Redesigning a minibinder for ribosomal RNA large subunit methyltransferase H

The surface this minibinder covers on ribosomal RNA large subunit methyltransferase H is made of helices and their neighbouring loops. It offers a nonpolar patch of leucine, valine, proline and tyrosine, bordered by several arginines and a glutamate.

Target sequence: MQFTIISVGKIKNDILPRVEAYSKRLAVYCRMNIVEIPEEARMETMSSAEIEQVRQSEGQKILAQVKQEQHVIALTGEGELWTPKRLSVQIEDLSMEGRKEILFVIGGSLGLSEEVLVRANDRLALPKKAYPHQLTRLVVLERLYRALRISLGEPLR

Starting binder, 65 residues: VEFTEEEMKRIAEALDRFVANPDIDLDTIFRYVRAFVIIFDDDDDDDVDDEEVEEAYRLMRALLQ

Folding the sequences together gives this model.
């Protein structure tokens, strides 16, 4: 099973070692891939139409990375909160169906386009409101780590 | 006692800066990120015992200080 984290925005150099450490931790159980999508330019004030244009542009770049056979899990503020156990069951079911790749998709600061959300097979919320964007990557990796450890019957550490 | 919504925002902002600090070792980073997920994950996760929850609260309170 391969997991790919697609996120909009550059992983800052000061947090990159932490992302890499989590990827190595996960690589014991799976193949890990991290993909950055360039964030569109931001202005200090943006109209609703400009915000939607950015979402659509970023969304098109995300979808260019997605293959038809891949299972897409979108992280959205309006998604459902899944337990690590529920996530582990979904991963096991997808593995039993012969699915080889699962993608977690994290939008930029303006969120995900409707086109990405329609493509998504699952929509997950993080437990509470929006986090700082860089922290979201680590939270997703930690949740995935917990889910894989549950699937293997290993204690969390 | 649960954290207020304002306290949760401050914890998240503090943790964001904490994980970017190069002076903090990887094992400590893992402990704090895990604690954050435990506290702010409202689901019933039976893989987390009471001792882990108590430690998670302690770490998150430390970020508020």
């Amino acid at each position: 099973m391969q997991f790919t984290i697609i996120s909009v925005g550059k992983i800052k150099n000061d947090i990159l070692p932490r992302v890499e450490a989590y990827s190595k931790r996960l690589a014991v159980y799976c193949r890990m891939n991290i993909v950055e999508i360039p964030e569109e330019a931001r202005m200090e004030t943006m109209s609703s139409a400009e915000i939607e244009q950015v979402r659509q542009s970023e969304g098109q770049k995300i979808l260019a990375q997605v293959k038809q056979e891949q299972h897409v899990i979108a992280l959205t503020g309006e998604g459902e909160l899944w337990t690590p156990k529920r996530l582990s069951v979904q991963i096991e079911d997808l593995s039993m169906e012969g699915r080889k790749e699962i993608l977690f998709v994290i939008g930029g600061s303006l969120g995900l386009s409707e086109e990405v959300l329609v493509r998504a097979n699952d929509r997950l919320a993080l437990p509470k409101k929006a986090y700082p964007h860089q922290l979201t990557r680590l939270v997703v990796l930690e949740r995935l780590y917990r889910a894989l450890r549950i699937s293997l019957g290993e204690p969390l550490r | 006692v649960e954290f207020t919504e304002e306290e949760m925002k401050r914890i998240a902002e503090a943790l964001d800066r904490f994980v970017a600090n190069p002076d903090i070792d990887l094992d400590t980073i893992f402990r704090y990120v895990r604690a954050f997920v435990i506290i702010f994950d409202d689901d019933d996760d039976d893989d987390v015992d009471d001792e882990e929850v108590e430690e998670a609260y302690r770490l998150m309170r430390a970020l508020l200080q």

The binder's first helix lies against target Tyr131, Pro132, Leu135 and Leu138, and the backbone around its end hydrogen-bonds to target Arg18. Its second helix runs across target Tyr22, Val139 and Glu142, finishing with a salt bridge to Arg143.

None of these binders has been made or assayed, so every structure and outcome is a prediction. Each candidate makes replacements in the parent sequence, meaning the best binder so far, and is compared with it.

1. Q: What does Val19Phe/Ile29Asp/Ile38Asp do? A: The modelled interaction gets much weaker, and the binder has no reliable placement. In the parent, Val19 rests on target Leu138, Ile29 lies against target Arg18, and Ile38 only grazes the target. Turning two nonpolar helix residues into acids may disrupt packing, though the bulkier Phe19 could also contribute.

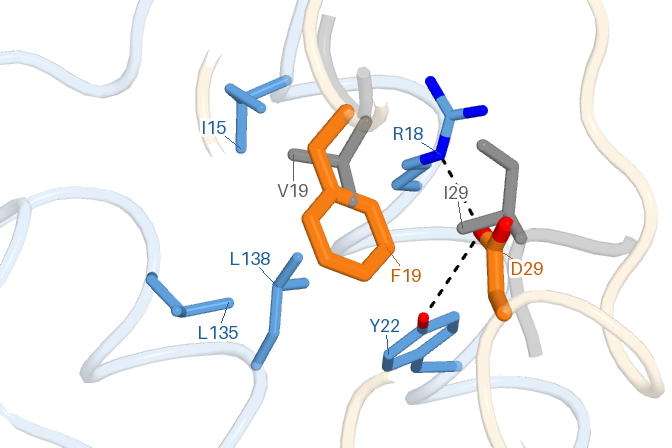
Val19Phe and Ile29Asp, with old side chains in gray, new ones in orange, and target Ile15, Arg18, Tyr22, Leu135 and Leu138 in blue. Dashes in these pictures mark polar contacts in a single prediction; the text counts only contacts that most of the models share.

2. Q: How does Met8Gln/Phe36Trp/Asp47Trp fare? A: It too gives a much weaker modelled interaction, with no trustworthy pose. Of the original residues, only Phe36 is well engaged, against target Tyr131 and Val139. Tryptophan may be too large there, but the three effects cannot be separated.

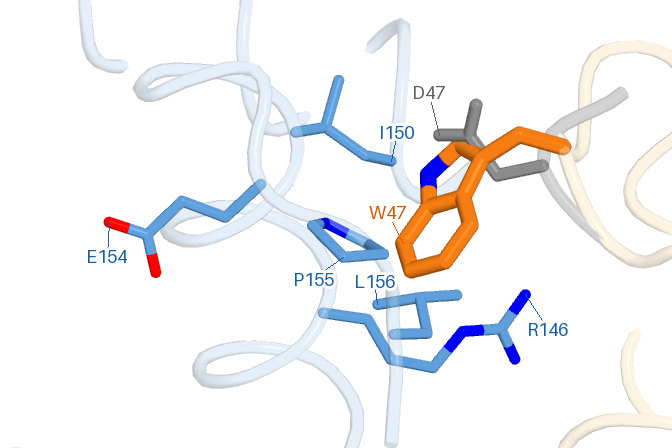
Asp47Trp, overlaid on the parent's pose, near target Arg146, Ile150 and Leu156.

3. Q: What about Glu13Asp? A: The modelled interaction is essentially unchanged, and the parent stays. Either acid merely brushes target Pro132, so shortening the side chain while keeping its charge probably matters little.

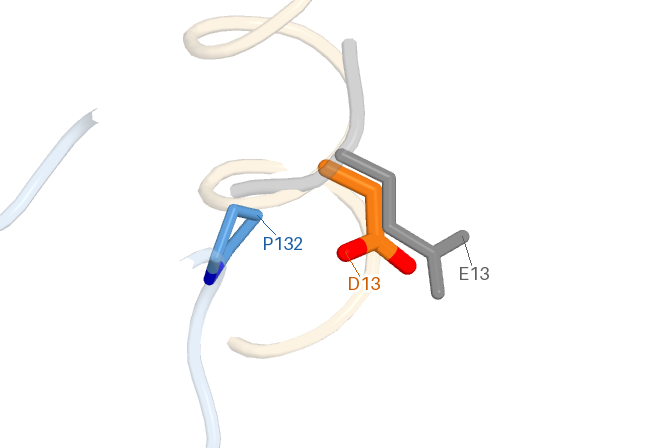
Glu13Asp beside target Pro132.

4. Q: What happens with Ile29Trp? A: The modelled interaction weakens. Tryptophan keeps the contact with target Arg18 and adds Tyr22 and Leu138. However, a backbone hydrogen bond to target Arg18 shifts from binder Val19 to Pro22, and binder Arg34 loses its hydrogen bond to target Arg157. The large ring seems to gain contacts by unsettling others.

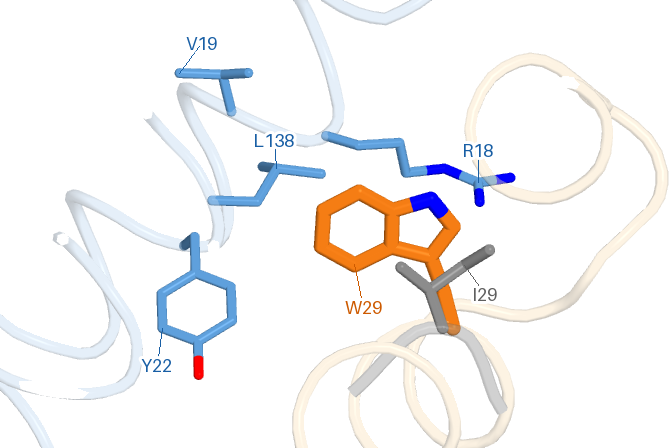
Ile29Trp among target Arg18, Val19, Tyr22 and Leu138.

5. Q: Where does Ala12Gly/Asp44Glu lead? A: To a stronger modelled interaction and a new parent sequence. Ala12 sits against target Tyr131, whereas glycine only skims it, and Glu44 gives up a faint contact with target Thr83. These contacts do not explain the gain.

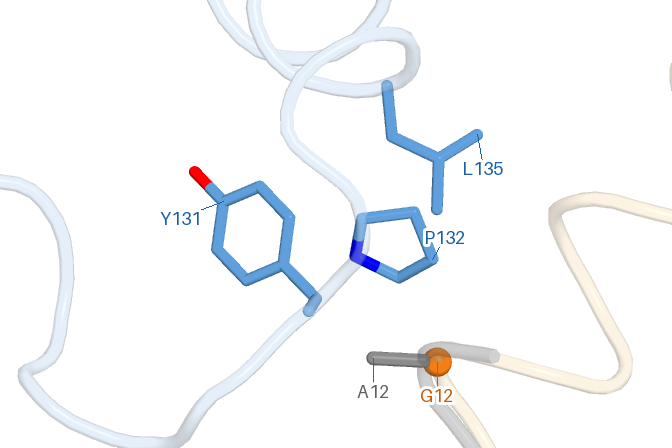
Ala12Gly near target Tyr131, Pro132 and Leu135.

6. Q: What is the effect of Phe40Met? A: The modelled interaction gets stronger, and Met40 is carried forward. Both side chains meet target Pro127 and Tyr131, but methionine trades target Lys129 for Val139. A flexible nonpolar chain may fit this patch better than a rigid ring. Binder Glu44 also picks up target Leu81.

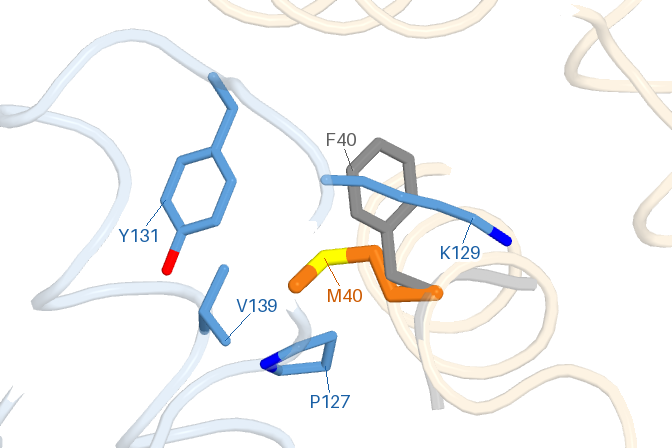
Phe40Met with target Pro127, Lys129, Tyr131 and Val139.

7. Q: How does Val37Leu compare? A: Its modelled interaction is much weaker. Leucine retains target Val139 and Glu142 but loses Arg143. Along the same helix, binder Phe30 leaves target Ala21, and binder Val33 leaves target Tyr22 and Leu138. In this parent, one extra carbon may be enough to shift the helix.

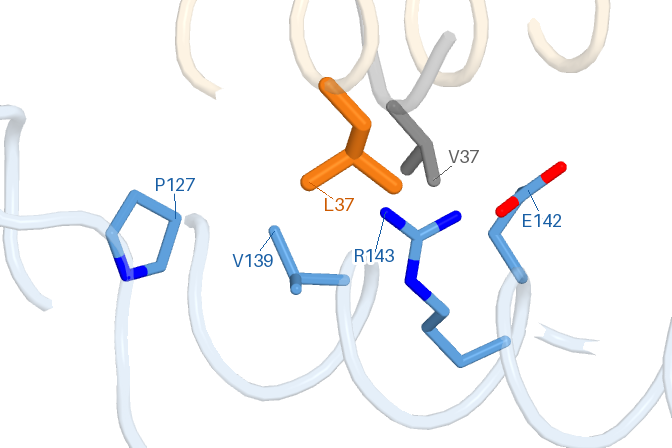
Val37Leu beside target Pro127, Val139, Glu142 and Arg143.

8. Q: And Lys9Glu/Val37Leu? A: Again the modelled interaction becomes much weaker. Position 9 loses only a glancing contact with target Ala130, while binder Phe30 and Val33 suffer the same losses as before. That repetition points to Leu37 as the likely cause.

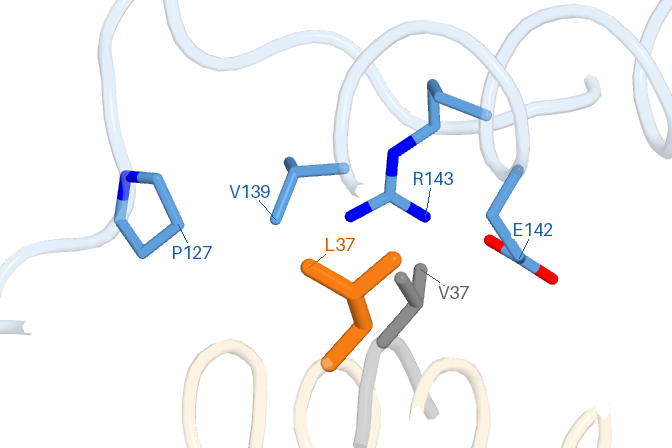
Val37Leu in this candidate, with target Pro127, Val139, Glu142 and Arg143.

9. Q: What comes of Asn21Tyr/Arg34Trp/Glu44Gln? A: A much weaker modelled interaction. Tyr21 preserves the backbone hydrogen bond to target Arg18, and Trp34 adds target Arg146, but Gln44 releases target Leu81. Binder Phe30, Val33 and Phe36 each lose a packing partner, suggesting a poorer seat for the second helix.

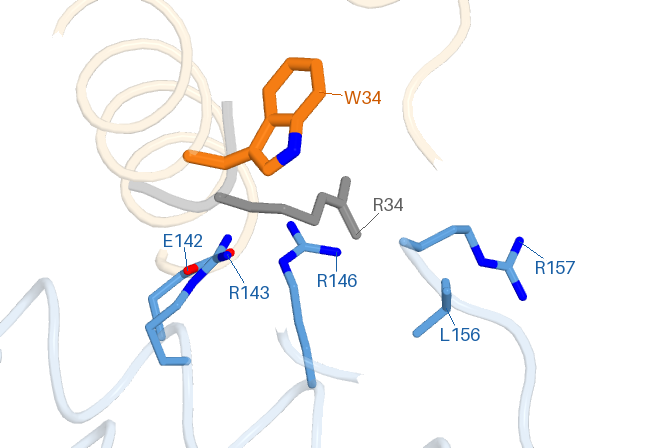
Arg34Trp near target Glu142, Arg143, Arg146, Leu156 and Arg157.

10. Q: What does Met8Tyr/Phe30Lys change? A: The modelled interaction gets weaker. Tyr8 touches target Lys129 as methionine does. Lys30 forms a salt bridge with target Glu142, but loses target Ala21 and brings positive charge close to target Arg25. The bridge probably fails to repay the repulsion and the missing ring.

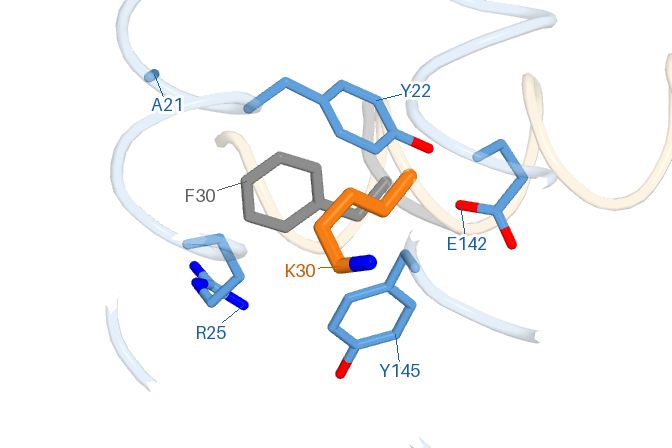
Phe30Lys among target Ala21, Tyr22, Arg25 and Glu142.

11. Q: How does Asp46Glu turn out? A: The modelled interaction holds about level, so Asp46 remains. Neither acid makes a lasting target contact from this loop position, which fits the result.

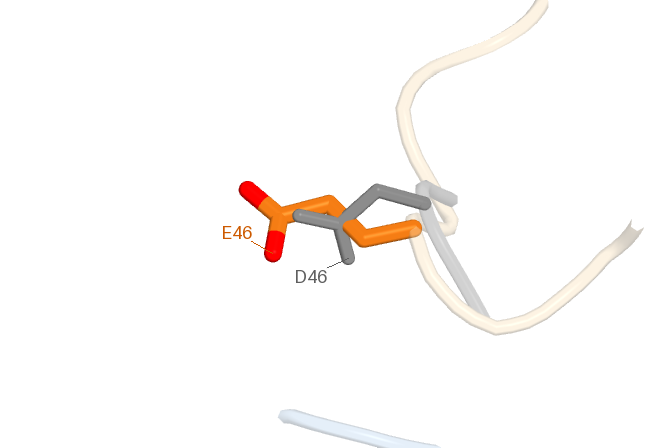
Asp46Glu, with no target residue near enough to draw.

12. Q: What follows from Phe36Ser/Glu52Gln? A: The modelled interaction weakens sharply, leaving the pose uncertain. Serine is too small to match Phe36 against target Tyr131 and Val139, and neutral glutamine cannot keep Glu52's salt bridge to target Arg146. Either loss, or both, could be responsible.

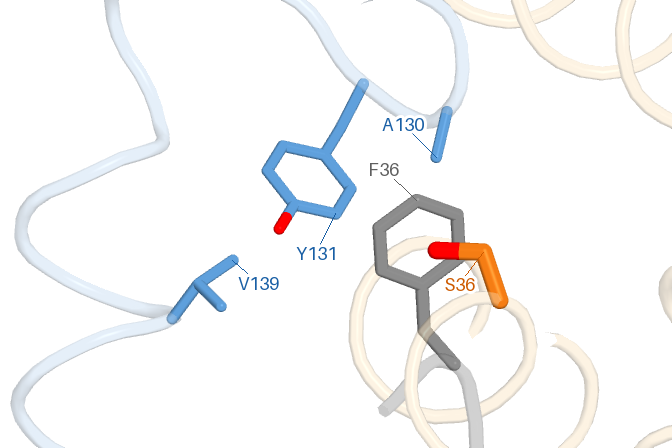
Phe36Ser beside target Ala130, Tyr131 and Val139.

13. Q: What about Asp16Leu/Ala20Ser/Asp47Ser? A: This strengthens the modelled interaction, and all three join the parent sequence. Leu16 keeps target Pro132 and Leu135 and adds Ile15, nonpolar company that plausibly suits leucine better than an acid. Ser20 stays on target Asp14, while Ser47 loses target Lys85 but adds a hydrogen bond to target Arg146. Their individual shares are unknown.

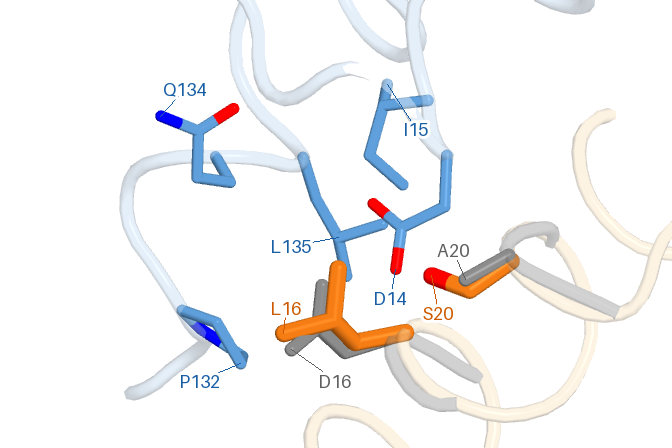
Asp16Leu and Ala20Ser with target Asp14, Ile15, Pro132 and Leu135.

14. Q: How does Phe30Leu/Asp42Phe/Glu52Asp fare? A: The modelled interaction is far weaker. Phe42 finds broad new contact, including target Leu81, Leu126 and Pro127. Yet Leu30 loses target Ala21, the shorter Asp52 drops the salt bridge to target Arg146, and binder Val33, Phe36 and Val37 each shed a contact. Those losses appear to outweigh the new patch.

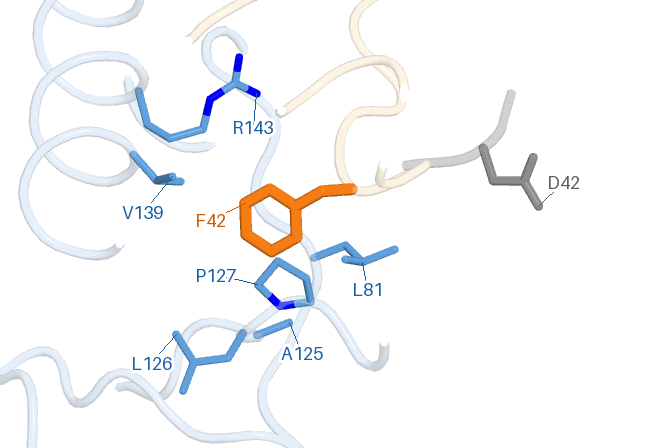
Asp42Phe, with the parent overlaid on the new pose, near target Leu81, Leu126, Pro127 and Arg143.

15. Q: What happens with Val19Trp/Val33Met/Ile39Trp? A: The modelled interaction gets much weaker. All three larger side chains reach more of the target: Trp19 adds residues including Ile15 and Tyr22, Met33 adds Val139, and Trp39 meets Lys129. Meanwhile binder Arg34 leaves target Glu142, and Glu52's bridge to target Arg146 breaks. The added bulk may push the binder out of position.

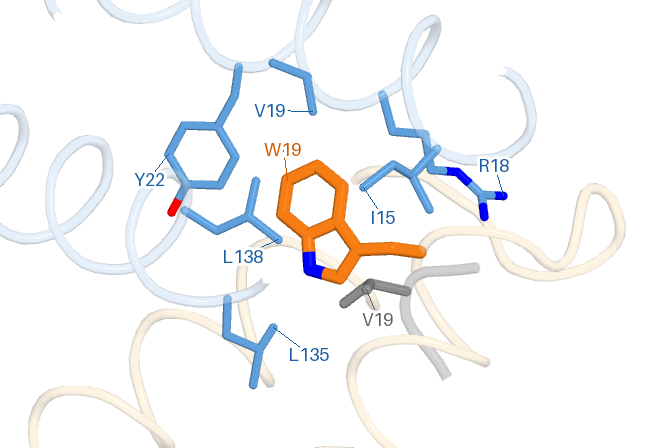
Val19Trp among target Ile15, Arg18, Tyr22 and Leu138.

16. Q: What does Met8Lys/Leu26Asn/Val37Leu do? A: The modelled interaction grows stronger, making this the parent sequence. Asn26 hydrogen-bonds to target Arg18, and Leu37 exchanges target Arg143 for Pro127. Lys8 sits near the like-charged target Lys129, but binder Glu5 now forms a salt bridge with that target lysine. Given candidates 7 and 8, leucine's effect seems to depend on context, whether its two companions or the replacements inherited from candidate 13.

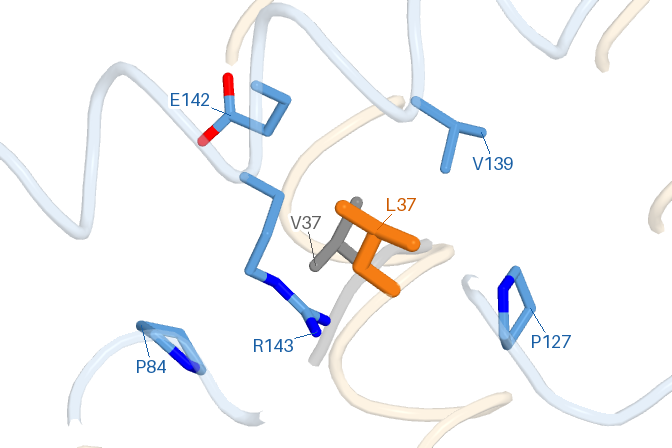
Val37Leu with target Pro84, Pro127, Val139, Glu142 and Arg143.

17. Q: How does Ile24Leu compare? A: The modelled interaction stays about the same, and Ile24 is kept. Both residues hydrogen-bond to target Arg18 through the backbone, which a similar side chain would be expected to preserve.

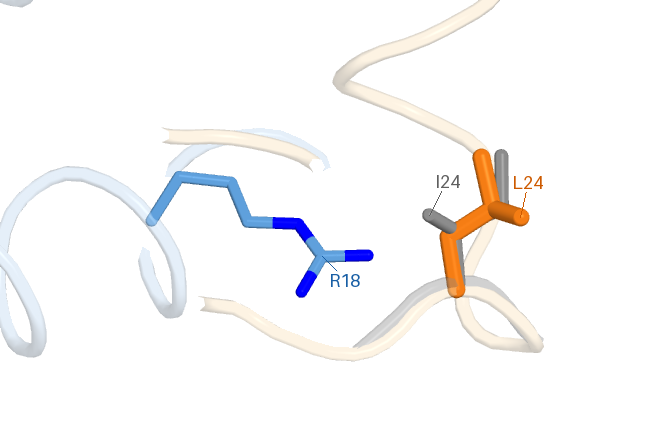
Ile24Leu beside target Arg18.

The best design is candidate 16, whose modelled interaction is much stronger than the starting binder's, with a confidently predicted interface. It carries Met8Lys/Ala12Gly/Asp16Leu/Ala20Ser/Leu26Asn/Val37Leu/Phe40Met/Asp44Glu/Asp47Ser.

Final sequence: VEFTEEEKKRIGEALLRFVSNPDIDNDTIFRYVRAFLIIMDDDEDDSVDDEEVEEAYRLMRALLQ

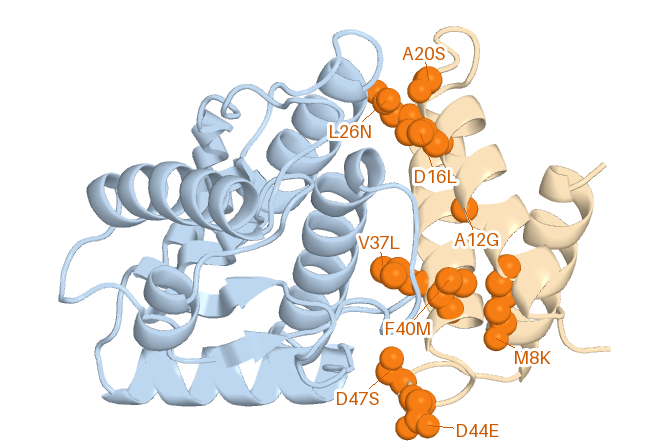
The final complex, with the target in pale blue, the binder in pale orange and the replaced side chains as orange spheres.

Against this target, the predictions favor a closely fitted nonpolar centre. Binder Leu15, Leu16 and Val19 supply aliphatic side chains for target Pro132, Leu135 and Leu138. On the second helix, the preferred pattern is phenylalanine at 30 and 36, facing target Tyr22 and Tyr131, with compact Val33 and flexible Met40. Position 37 takes valine or leucine, depending on the surrounding sequence.

Around that centre, the models favor polar partners for the target's basic residues. Target Arg18 takes hydrogen bonds from binder Asn26 and the backbone at 19, 21 and 24, while target Arg146 takes them from binder Ser47. Binder Glu5, Asp41 and Glu52 pair with target Lys129, Arg143 and Arg146 respectively, and binder Asp49 and Glu51 with target Arg157.

The predictions argue against tryptophan at binder position 29. Less certainly, because the replacements come in groups, they also disfavor large rings at 19 or 34, charge at 29 or 30, and giving up Phe36 or Glu52. New contacts tend not to pay when they cost the second helix its existing ones.